The surface to be covered on this target, a NUDIX hydrolase from the archaeal genus Haloarcula, runs from the end of a helix, through a short loop, into the edge of a β-strand. The helix end carries acidic and polar side chains, the loop is small and offers exposed backbone, and the strand can pair with a strand from a partner. An acidic patch from another strand lies close by. No laboratory test stands behind what follows: the structures are computed, and so is every effect on binding. Whether any of these designs binds in reality is unknown.

Target sequence: MVSDGETREDVQDRLERLEQVYGAVTVNQTTYEVDDERYRRVATGSGREGAEVHVVVRNEADDVLVREGERGWTVPRGQIAGEETPEAAAKRIVRENVGVNCVIEDIDSAIITGYCNSDDPSAETVYQLVIVFAADVDEPPSTETDQVRWDAEPSVAGVESVR

Starting binder, the first template: SELREFILPGPDGASITIVRDDNKVTVTLTTADLVINYMSADLSHPNAPLRFRAAVELFAFLAERNGIDPDEFRRRVEEIRQ

Computed backbone of the complex, before any changes:
């Protein structure tokens, strides 16, 4: 049986590797108390394993690449799959979401959301981790489509969420 | 190894803790609503000077938003870096 949330040890291991690679990590952590129904949905949720990545892709003008999603414009994002590194996942996700290649320059931040079961204090806190990477586009210009654009003043989710 | 620590309290339970253990510096800001922001840096890493400076300015901004003197925070961080 595989839990879709992560243990605190799993998250700590990921953050330690990121610190070793990039030298520093900035982390925003928020923990929520939720009822048993919501807790169980997070702890046993379908289809998600491991950490998620968001990728802030910039061009020479310092504009951010965004795509149209269900709730508005967002940076490329998705789950780390299998045994791939977070950086490999980030490059794959950018290709899948917006059709370009990128070079990962840096980690911007990590976002940890914890969920405590308010109806059962003995239950372990379950965590979700988002790793936010900074990347530069590796392709010639002209990537814009109806659903993909360069945004000079982004206020989309994932770009400013750790502040 | 050496361990050094500064704590900068703010109003309504907000605080910043700055800890250095050998080459590792951790800065933790806890807001009044228990949101935690922290940074962890390895001062021996070749990228540390640039990233540490950027993180310090971010945390000075967060300190000010939480009623903690950002200039005092900068002074204590510089003191612990030395």
């Amino acid at each position: 049986m595989v839990s879709d949330g992560e243990t605190r040890e799993d998250v700590q291991d990921r953050l330690e590797r990121l610190e070793q690679v990039y030298g520093a990590v900035t982390v925003n952590q928020t923990t929520y108390e939720v009822d048993d129904e919501r807790y169980r949905r997070v702890a046993t949720g379908s289809g998600r394993e491991g950490a998620e990545v968001h990728v802030v892709v910039r061009n020479e003008a310092d504009d951010v690449l965004v795509r149209e999603g269900e709730r508005g414009w967002t940076v490329p994002r998705g789950q780390i799959a299998g045994e791939e590194t977070p950086e490999a996942a980030a490059k794959r996700i950018v290709r899948e979401n917006v059709g370009v290649n990128c070079v990962i320059e840096d980690i911007d931040s990590a976002i940890i959301t914890g969920y405590c079961n308010s109806d059962d204090p003995s239950a372990e806190t379950v965590y979700q981790l988002v790793i936010v990477f900074a990347a530069d586009v590796d392709e010639p210009p002209s990537t814009e489509t109806d659903q993909v654009r360069w945004d000079a003043e982004p206020s989309v989710a994932g770009v400013e969420s750790v502040r | 190894s050496e361990l050094r620590e500064f704590i900068l309290p703010g109003p309504d339970g907000a605080s910043i803790t700055i800890v250095r253990d050998d080459n590792k510096v951790t800065v933790t800001l806890t807001t009044a609503d228990l949101v935690i922001n922290y940074m962890s840096a390895d001062l021996s890493h070749p990228n540390a000077p640039l990233r540490f400076r950027a993180a310090v300015e971010l945390f000075a901004f967060l300190a000010e938003r939480n009623g903690i003197d950002p200039d005092e925070f900068r002074r204590r961080v510089e003191e612990i870096r030395q």

The binder, a small protein, lays its fourth strand along target residues G23 to Q29, and its first helix sits over the loop. Binder K24 and S40 reach target E19, binder H45 and R51 hold the loop's backbone, and R51 also forms a salt bridge with target D106. Each trial below changes the current template, and a variant replaces it only if it comes out ahead.

What happens in trial 1, when the binder's strand and the loop after it take I36V, N37D, Y38F and H45V together?

Prediction: binding falls a long way, and the template stays. In the template, I36 and Y38 pair through their backbones with target Q29 and V27, N37 hydrogen-bonds to N28, and H45 holds the backbone of V21. The model finds no trustworthy placement for the variant, so its contacts can't be read. One likely factor is that valine at 45 offers neither a hydrogen bond nor a broad ring, but the four changes can't be separated.

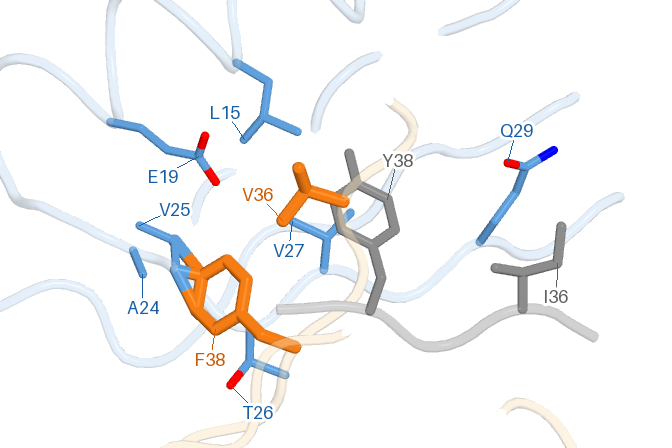
Y38F and I36V in the binder, old side chains gray and new ones orange, near target residues V27 and Q29 in blue. Dashes in these pictures mark polar contacts in a single prediction; some don't hold up in repeat predictions, and the text doesn't count them.

Trial 2 joins K24R + Y38L + S40R. Two of these put arginine near target E19; what does the trio do?

Prediction: the variant is expected to be a weaker binder, so the template is kept. K24 and S40 both contact E19 beforehand, while Y38 packs on V27. Afterwards no reliable pose emerges. Leucine has no aromatic ring to lay on V27, which may be part of the cost, though the trial can't isolate it.

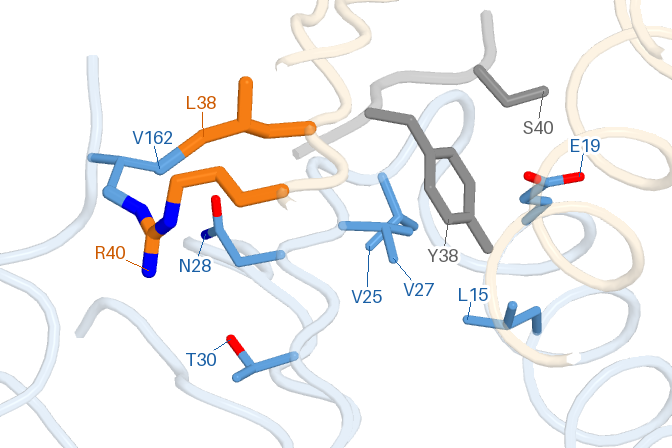
Y38L and S40R in the binder, near target residues E19, V25 and V27.

In trial 3, how does the template respond to V35A + H45L + N47D, spread over strand, loop and helix?

Prediction: this comes out behind, and the template is unchanged. V35 only grazes target N28, Q29 and T30, and N47 only brushes Y22, so H45, with its hold on V21 and its packing on Y22 and G23, has the most contact to lose. Leucine can't hydrogen-bond through its side chain and has no ring, a plausible reason. The variant's own pose is too uncertain to check it.

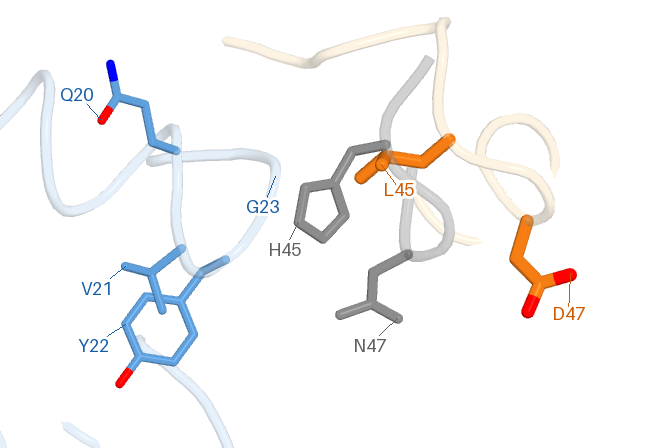
H45L and N47D in the binder, laid onto the earlier pose, near target residues V21, Y22 and G23.

Trial 4 stays on the fourth strand with V35Y + I36L + A41T. Can the strand take these side chains?

Prediction: a large loss in computed binding; the template holds. I36 pairs with target Q29 and A41 packs on A24 before the change, and no dependable pose is found after it. Tyrosine and threonine are bulkier than the residues they replace, so crowding is a fair guess, with no way to say which substitution matters most.

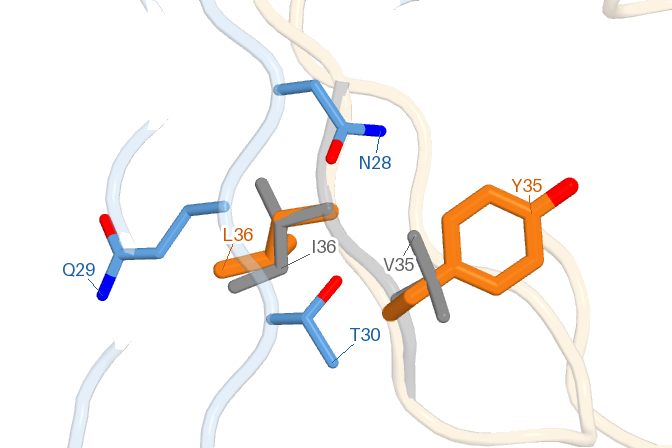
V35Y and I36L in the binder, laid onto the earlier pose, near target residues N28, Q29 and T30.

Trial 5 is a single substitution, D42N, at the end of the strand. What does removing one negative charge do?

Prediction: computed binding stays about level, and the template isn't replaced. D42 pairs through its backbone with target G23, and N42 keeps that pairing. N42 also packs on E19 and gains a backbone hydrogen bond to it. The contacts don't explain why these additions bring no predicted gain.

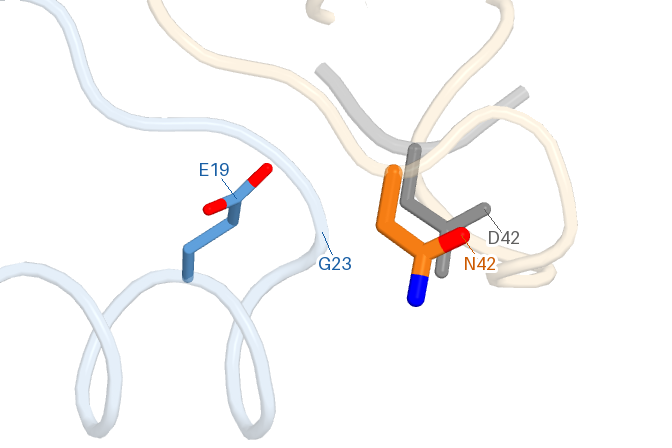
D42N in the binder, near target residues E19 and G23.

If asparagine is tried at 42, what about serine? Trial 6 makes D42S.

Prediction: this substitution is expected to hurt, and D42 remains in the template. The original pairing with target G23 runs through the backbone, which any residue could in principle supply, yet the serine variant gets no confident placement. Serine is shorter than aspartate or asparagine, and that lost reach may matter.

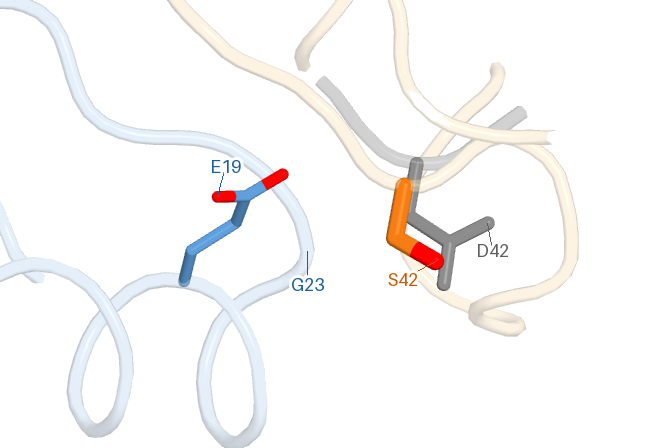
D42S in the binder, near target residues E19 and G23.

Trial 7 combines N37K + S40Y + R51K + A55Y, touching both strand and helix. Where does that leave the interface?

Prediction: the variant comes out ahead and becomes the template. K37 keeps the hydrogen bond to target N28, and K51 keeps the salt bridge with D106 while holding the backbone of Y22 and A24. Y40 packs on E19. At 55, alanine merely grazes T26, whereas tyrosine packs on A24, V25 and T26. K24 loses its salt bridge with E19, and H45 its packing on Y22. The larger surface of Y55 may help, but credit belongs to the set.

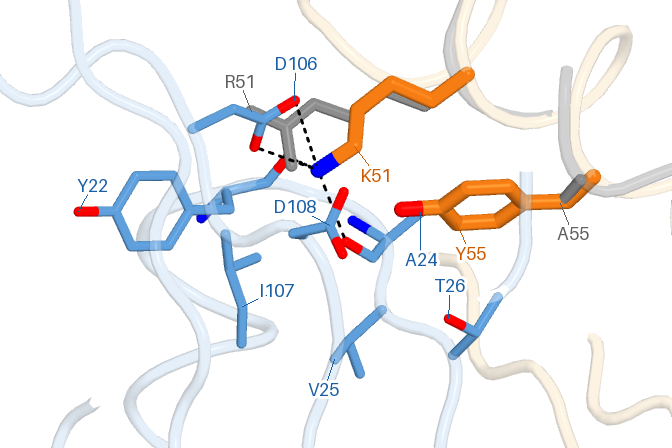
R51K and A55Y in the binder, near target residues Y22, A24, T26 and D106.

Trial 8 tests the new helix residue alone, with Y55V. Is a smaller greasy side chain enough?

Prediction: far weaker binding, so Y55 stays. The tyrosine packs across target A24, V25 and T26; with valine, the model settles on no clear pose. Valine lacks both the ring and the hydroxyl, which probably leaves the loop poorly covered.

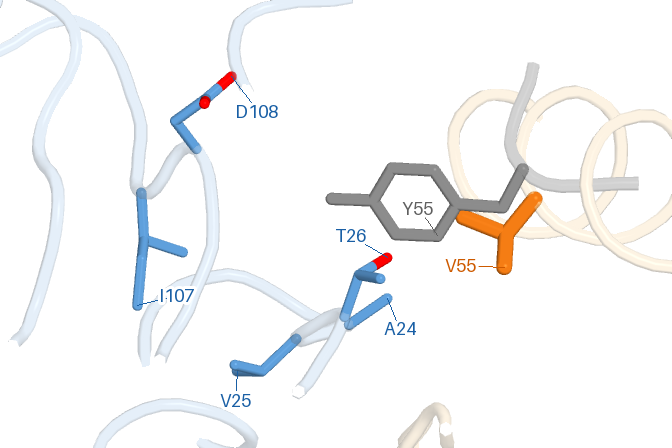
Y55V in the binder, near target residues A24, V25 and T26.

At position 38, how much depends on tyrosine's hydroxyl? Trial 9 makes Y38F.

Prediction: hardly any change, and the template keeps Y38. Phenylalanine retains the backbone pairing with target V27 and the packing on it, and adds packing on L15. Nearby, M39 packs on T26, and Y40 gains contacts with Q12. The likely reading is that the ring does the work and the hydroxyl matters little.

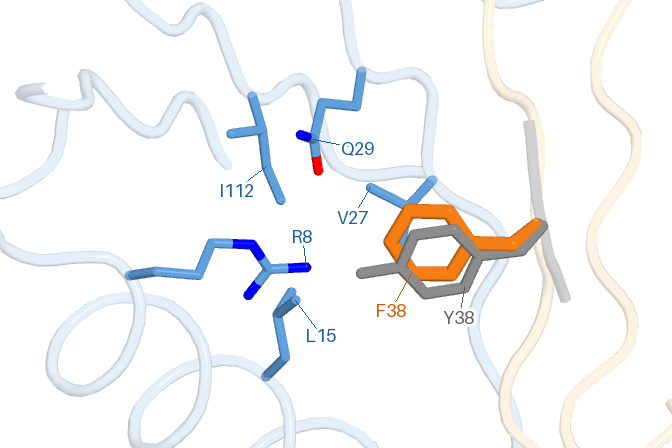
Y38F in the binder, near target residues L15 and V27.

Trial 10 puts a long, positive side chain beside an acidic helix end, with A41K. Does the charge pay?

Prediction: a large loss, and A41 stays. The alanine only skims target E19, G23 and A24. Lysine could in principle attract E19, but no credible pose appears. Its length is the probable problem in a spot that holds a very small residue.

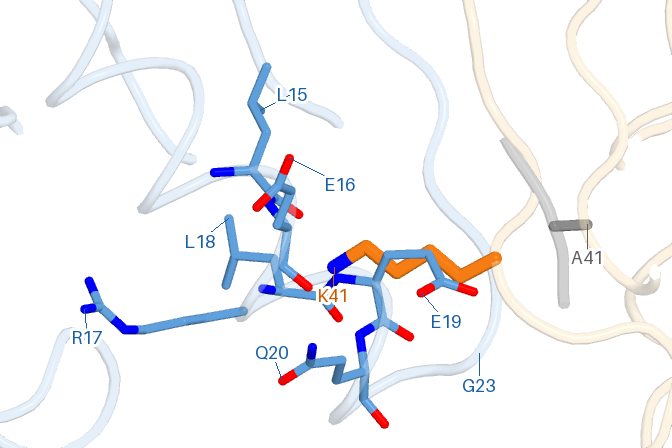
A41K in the binder, laid onto the earlier pose, near target residues E19 and G23.

One position back, trial 11 makes Y40R. What does arginine do where tyrosine packs on target E19?

Prediction: computed binding goes up, and R40 enters the template. The tyrosine's packing gives way to a salt bridge with E19 and a hydrogen bond to Q12, while the backbone pairing with V25 is kept. Opposite charge is the natural explanation, since arginine can answer the glutamate and tyrosine can't.

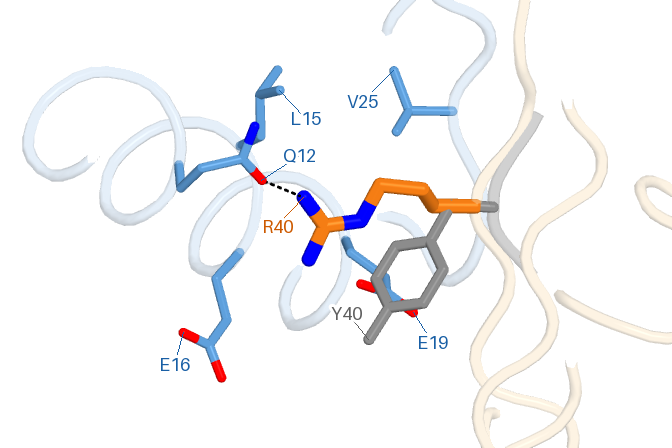
Y40R in the binder, near target residues Q12, E19 and V25.

Trial 12 returns to position 38 with Y38L, this time alone. Will any greasy side chain do?

Prediction: binding drops sharply, and Y38 is retained. The tyrosine pairs with target V27 and packs on it; the leucine variant has no pose worth reading. Since phenylalanine holds level here, the missing aromatic ring is the likely cause.

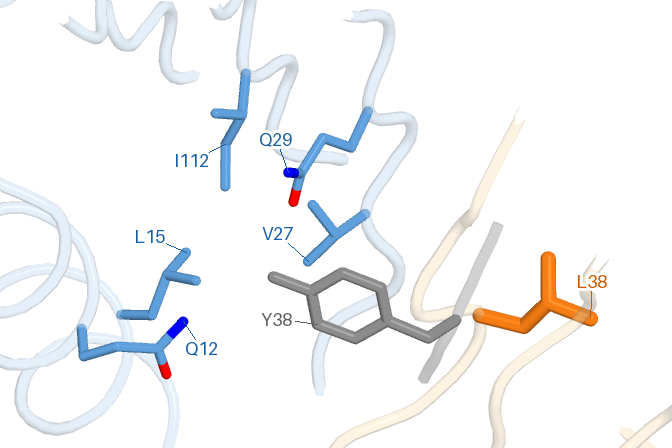
Y38L in the binder, laid onto the earlier pose, near target residues L15 and V27.

Trial 13 brings K24R + K37N + M39F. Which contacts shift?

Prediction: a gain, making this the template. R24 forms salt bridges with target E16 and E19, which K24 only brushes. N37 keeps the hydrogen bond to N28 that K37 makes, and F39 packs on T26 as M39 does. Elsewhere, R40 packs on E19 and L58 on V162. The new salt bridges may contribute, but the three substitutions aren't separated.

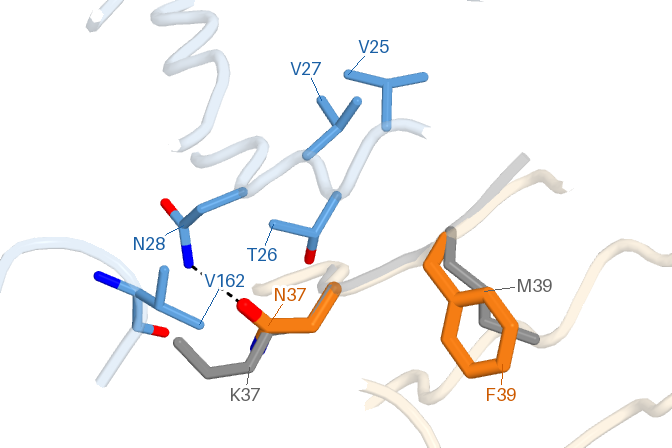
K37N and M39F in the binder, near target residues T26, N28 and V162.

What follows in trial 14 from R24L + D42E + F59G?

Prediction: the variant is expected to be a much weaker binder, and the template stands. R24 has its salt bridges with target E16 and E19 to lose, D42 pairs with G23, and F59 lightly touches T26. No firm pose replaces them. Leucine carries no charge to meet the two glutamates, one possible reason among three changes.

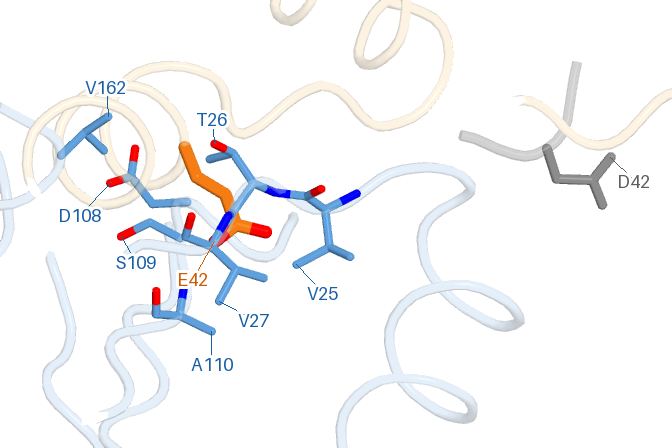
D42E in the binder, laid onto the earlier pose, near target residues T26, D108 and V162.

Trial 15 makes H45W in the loop. What is a hydrogen bond worth against a wide aromatic surface?

Prediction: binding improves, and W45 joins the template. H45's hydrogen bond to the backbone of target V21 goes, as does its packing on Y22 and G23; W45 packs on E19 and Q20 instead. A48 now packs on G23, though R40's backbone pairing with V25 and A41's packing on A24 are lost. Tryptophan's large ring system probably makes up the difference.

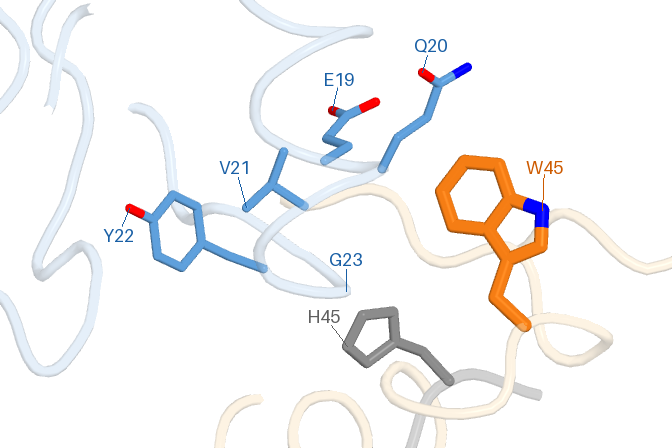
H45W in the binder, near target residues E19, Q20, V21 and G23.

Trial 16 removes a single hydroxyl from the helix, with Y55F. Does it matter here?

Prediction: yes, with a large loss, and Y55 remains. Its side chain hydrogen-bonds to the backbone of target A24 and packs on A24, V25 and T26. Phenylalanine keeps a ring but can't make that hydrogen bond, a likely cause, although the variant has no reliable pose to confirm it.

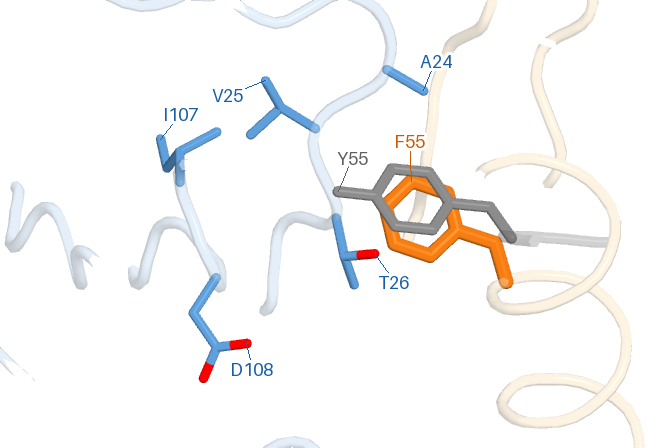
Y55F in the binder, near target residues A24, V25 and T26.

Trial 17 runs position 40 the other way, with R40Y. Does tyrosine suit the changed surroundings?

Prediction: it falls far behind, and R40 is kept. The salt bridge with target E19 and the hydrogen bond to Q12 disappear. Y40 still packs on E19 and regains the backbone pairing with V25, while R24 bridges to E16. These don't make up the predicted loss, which fits a need for positive charge beside E19.

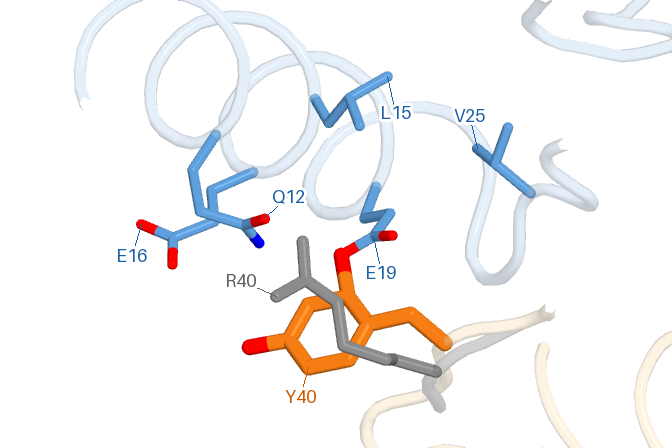
R40Y in the binder, near target residues Q12, E19 and V25.

Finally, trial 18 makes Y38R + R40S + W45N + Y55A. How much of the interface remains?

Prediction: a large loss, leaving the template as it was. R38 keeps its pairing and packing with target V27. S40, however, retains only a backbone pairing with V25, N45 exchanges the tryptophan's packing on E19 and Q20 for packing on G23 and a hydrogen bond to Q20's backbone, and A55 has no lasting contact. Losing large and charged side chains together is the likely reason, with no single culprit shown.

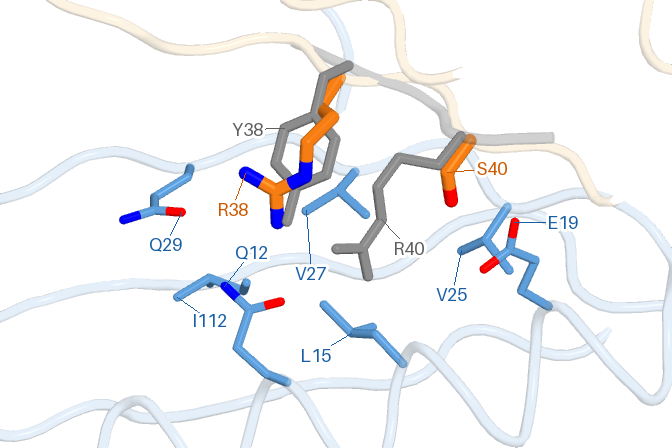
Y38R and R40S in the binder, near target residues Q12, E19 and V27.

The best design overall is therefore the template set in trial 15. It differs from the starting binder by K24R + M39F + S40R + H45W + R51K + A55Y, and is predicted to bind far more strongly.

Final binder: SELREFILPGPDGASITIVRDDNRVTVTLTTADLVINYFRADLSWPNAPLKFRAYVELFAFLAERNGIDPDEFRRRVEEIRQ

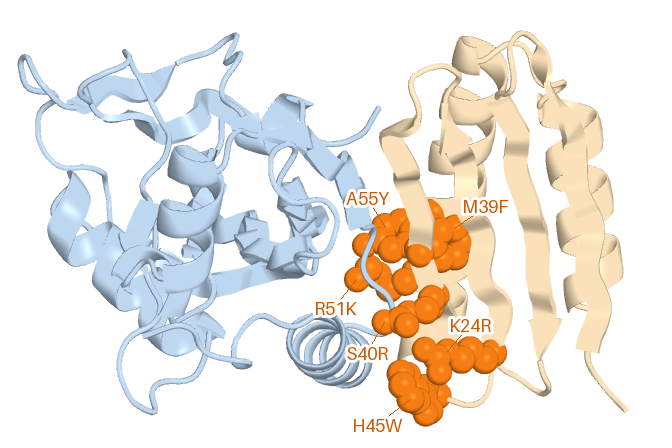
The whole final complex, target pale blue and binder pale orange, with the side chains that differ from the start as orange spheres.

What does this target want from a binder? The predictions favor a strand paired along target V25 to Q29, with an aromatic residue at binder position 38 over V27: tyrosine and phenylalanine come out level, and leucine far behind. At 40 they favor arginine, which answers E19 and reaches Q12. At 45 they favor tryptophan over histidine. At 55 they favor tyrosine specifically, since neither valine nor phenylalanine replaces it.

Position 41 should stay small, as lysine there is costly. At 42, aspartate and asparagine are equivalent, and serine is worse. Other lessons are less certain because the changes came in groups: a positive residue at 51 to meet D106, asparagine at 37 for N28, and phenylalanine at 39 against T26. Arginine at 24 can meet E16 and E19, but that contact isn't among the final design's main ones. What to avoid, on these predictions, is trimming the aromatic side chains at 38, 45 and 55, or giving up the positive charge facing E19.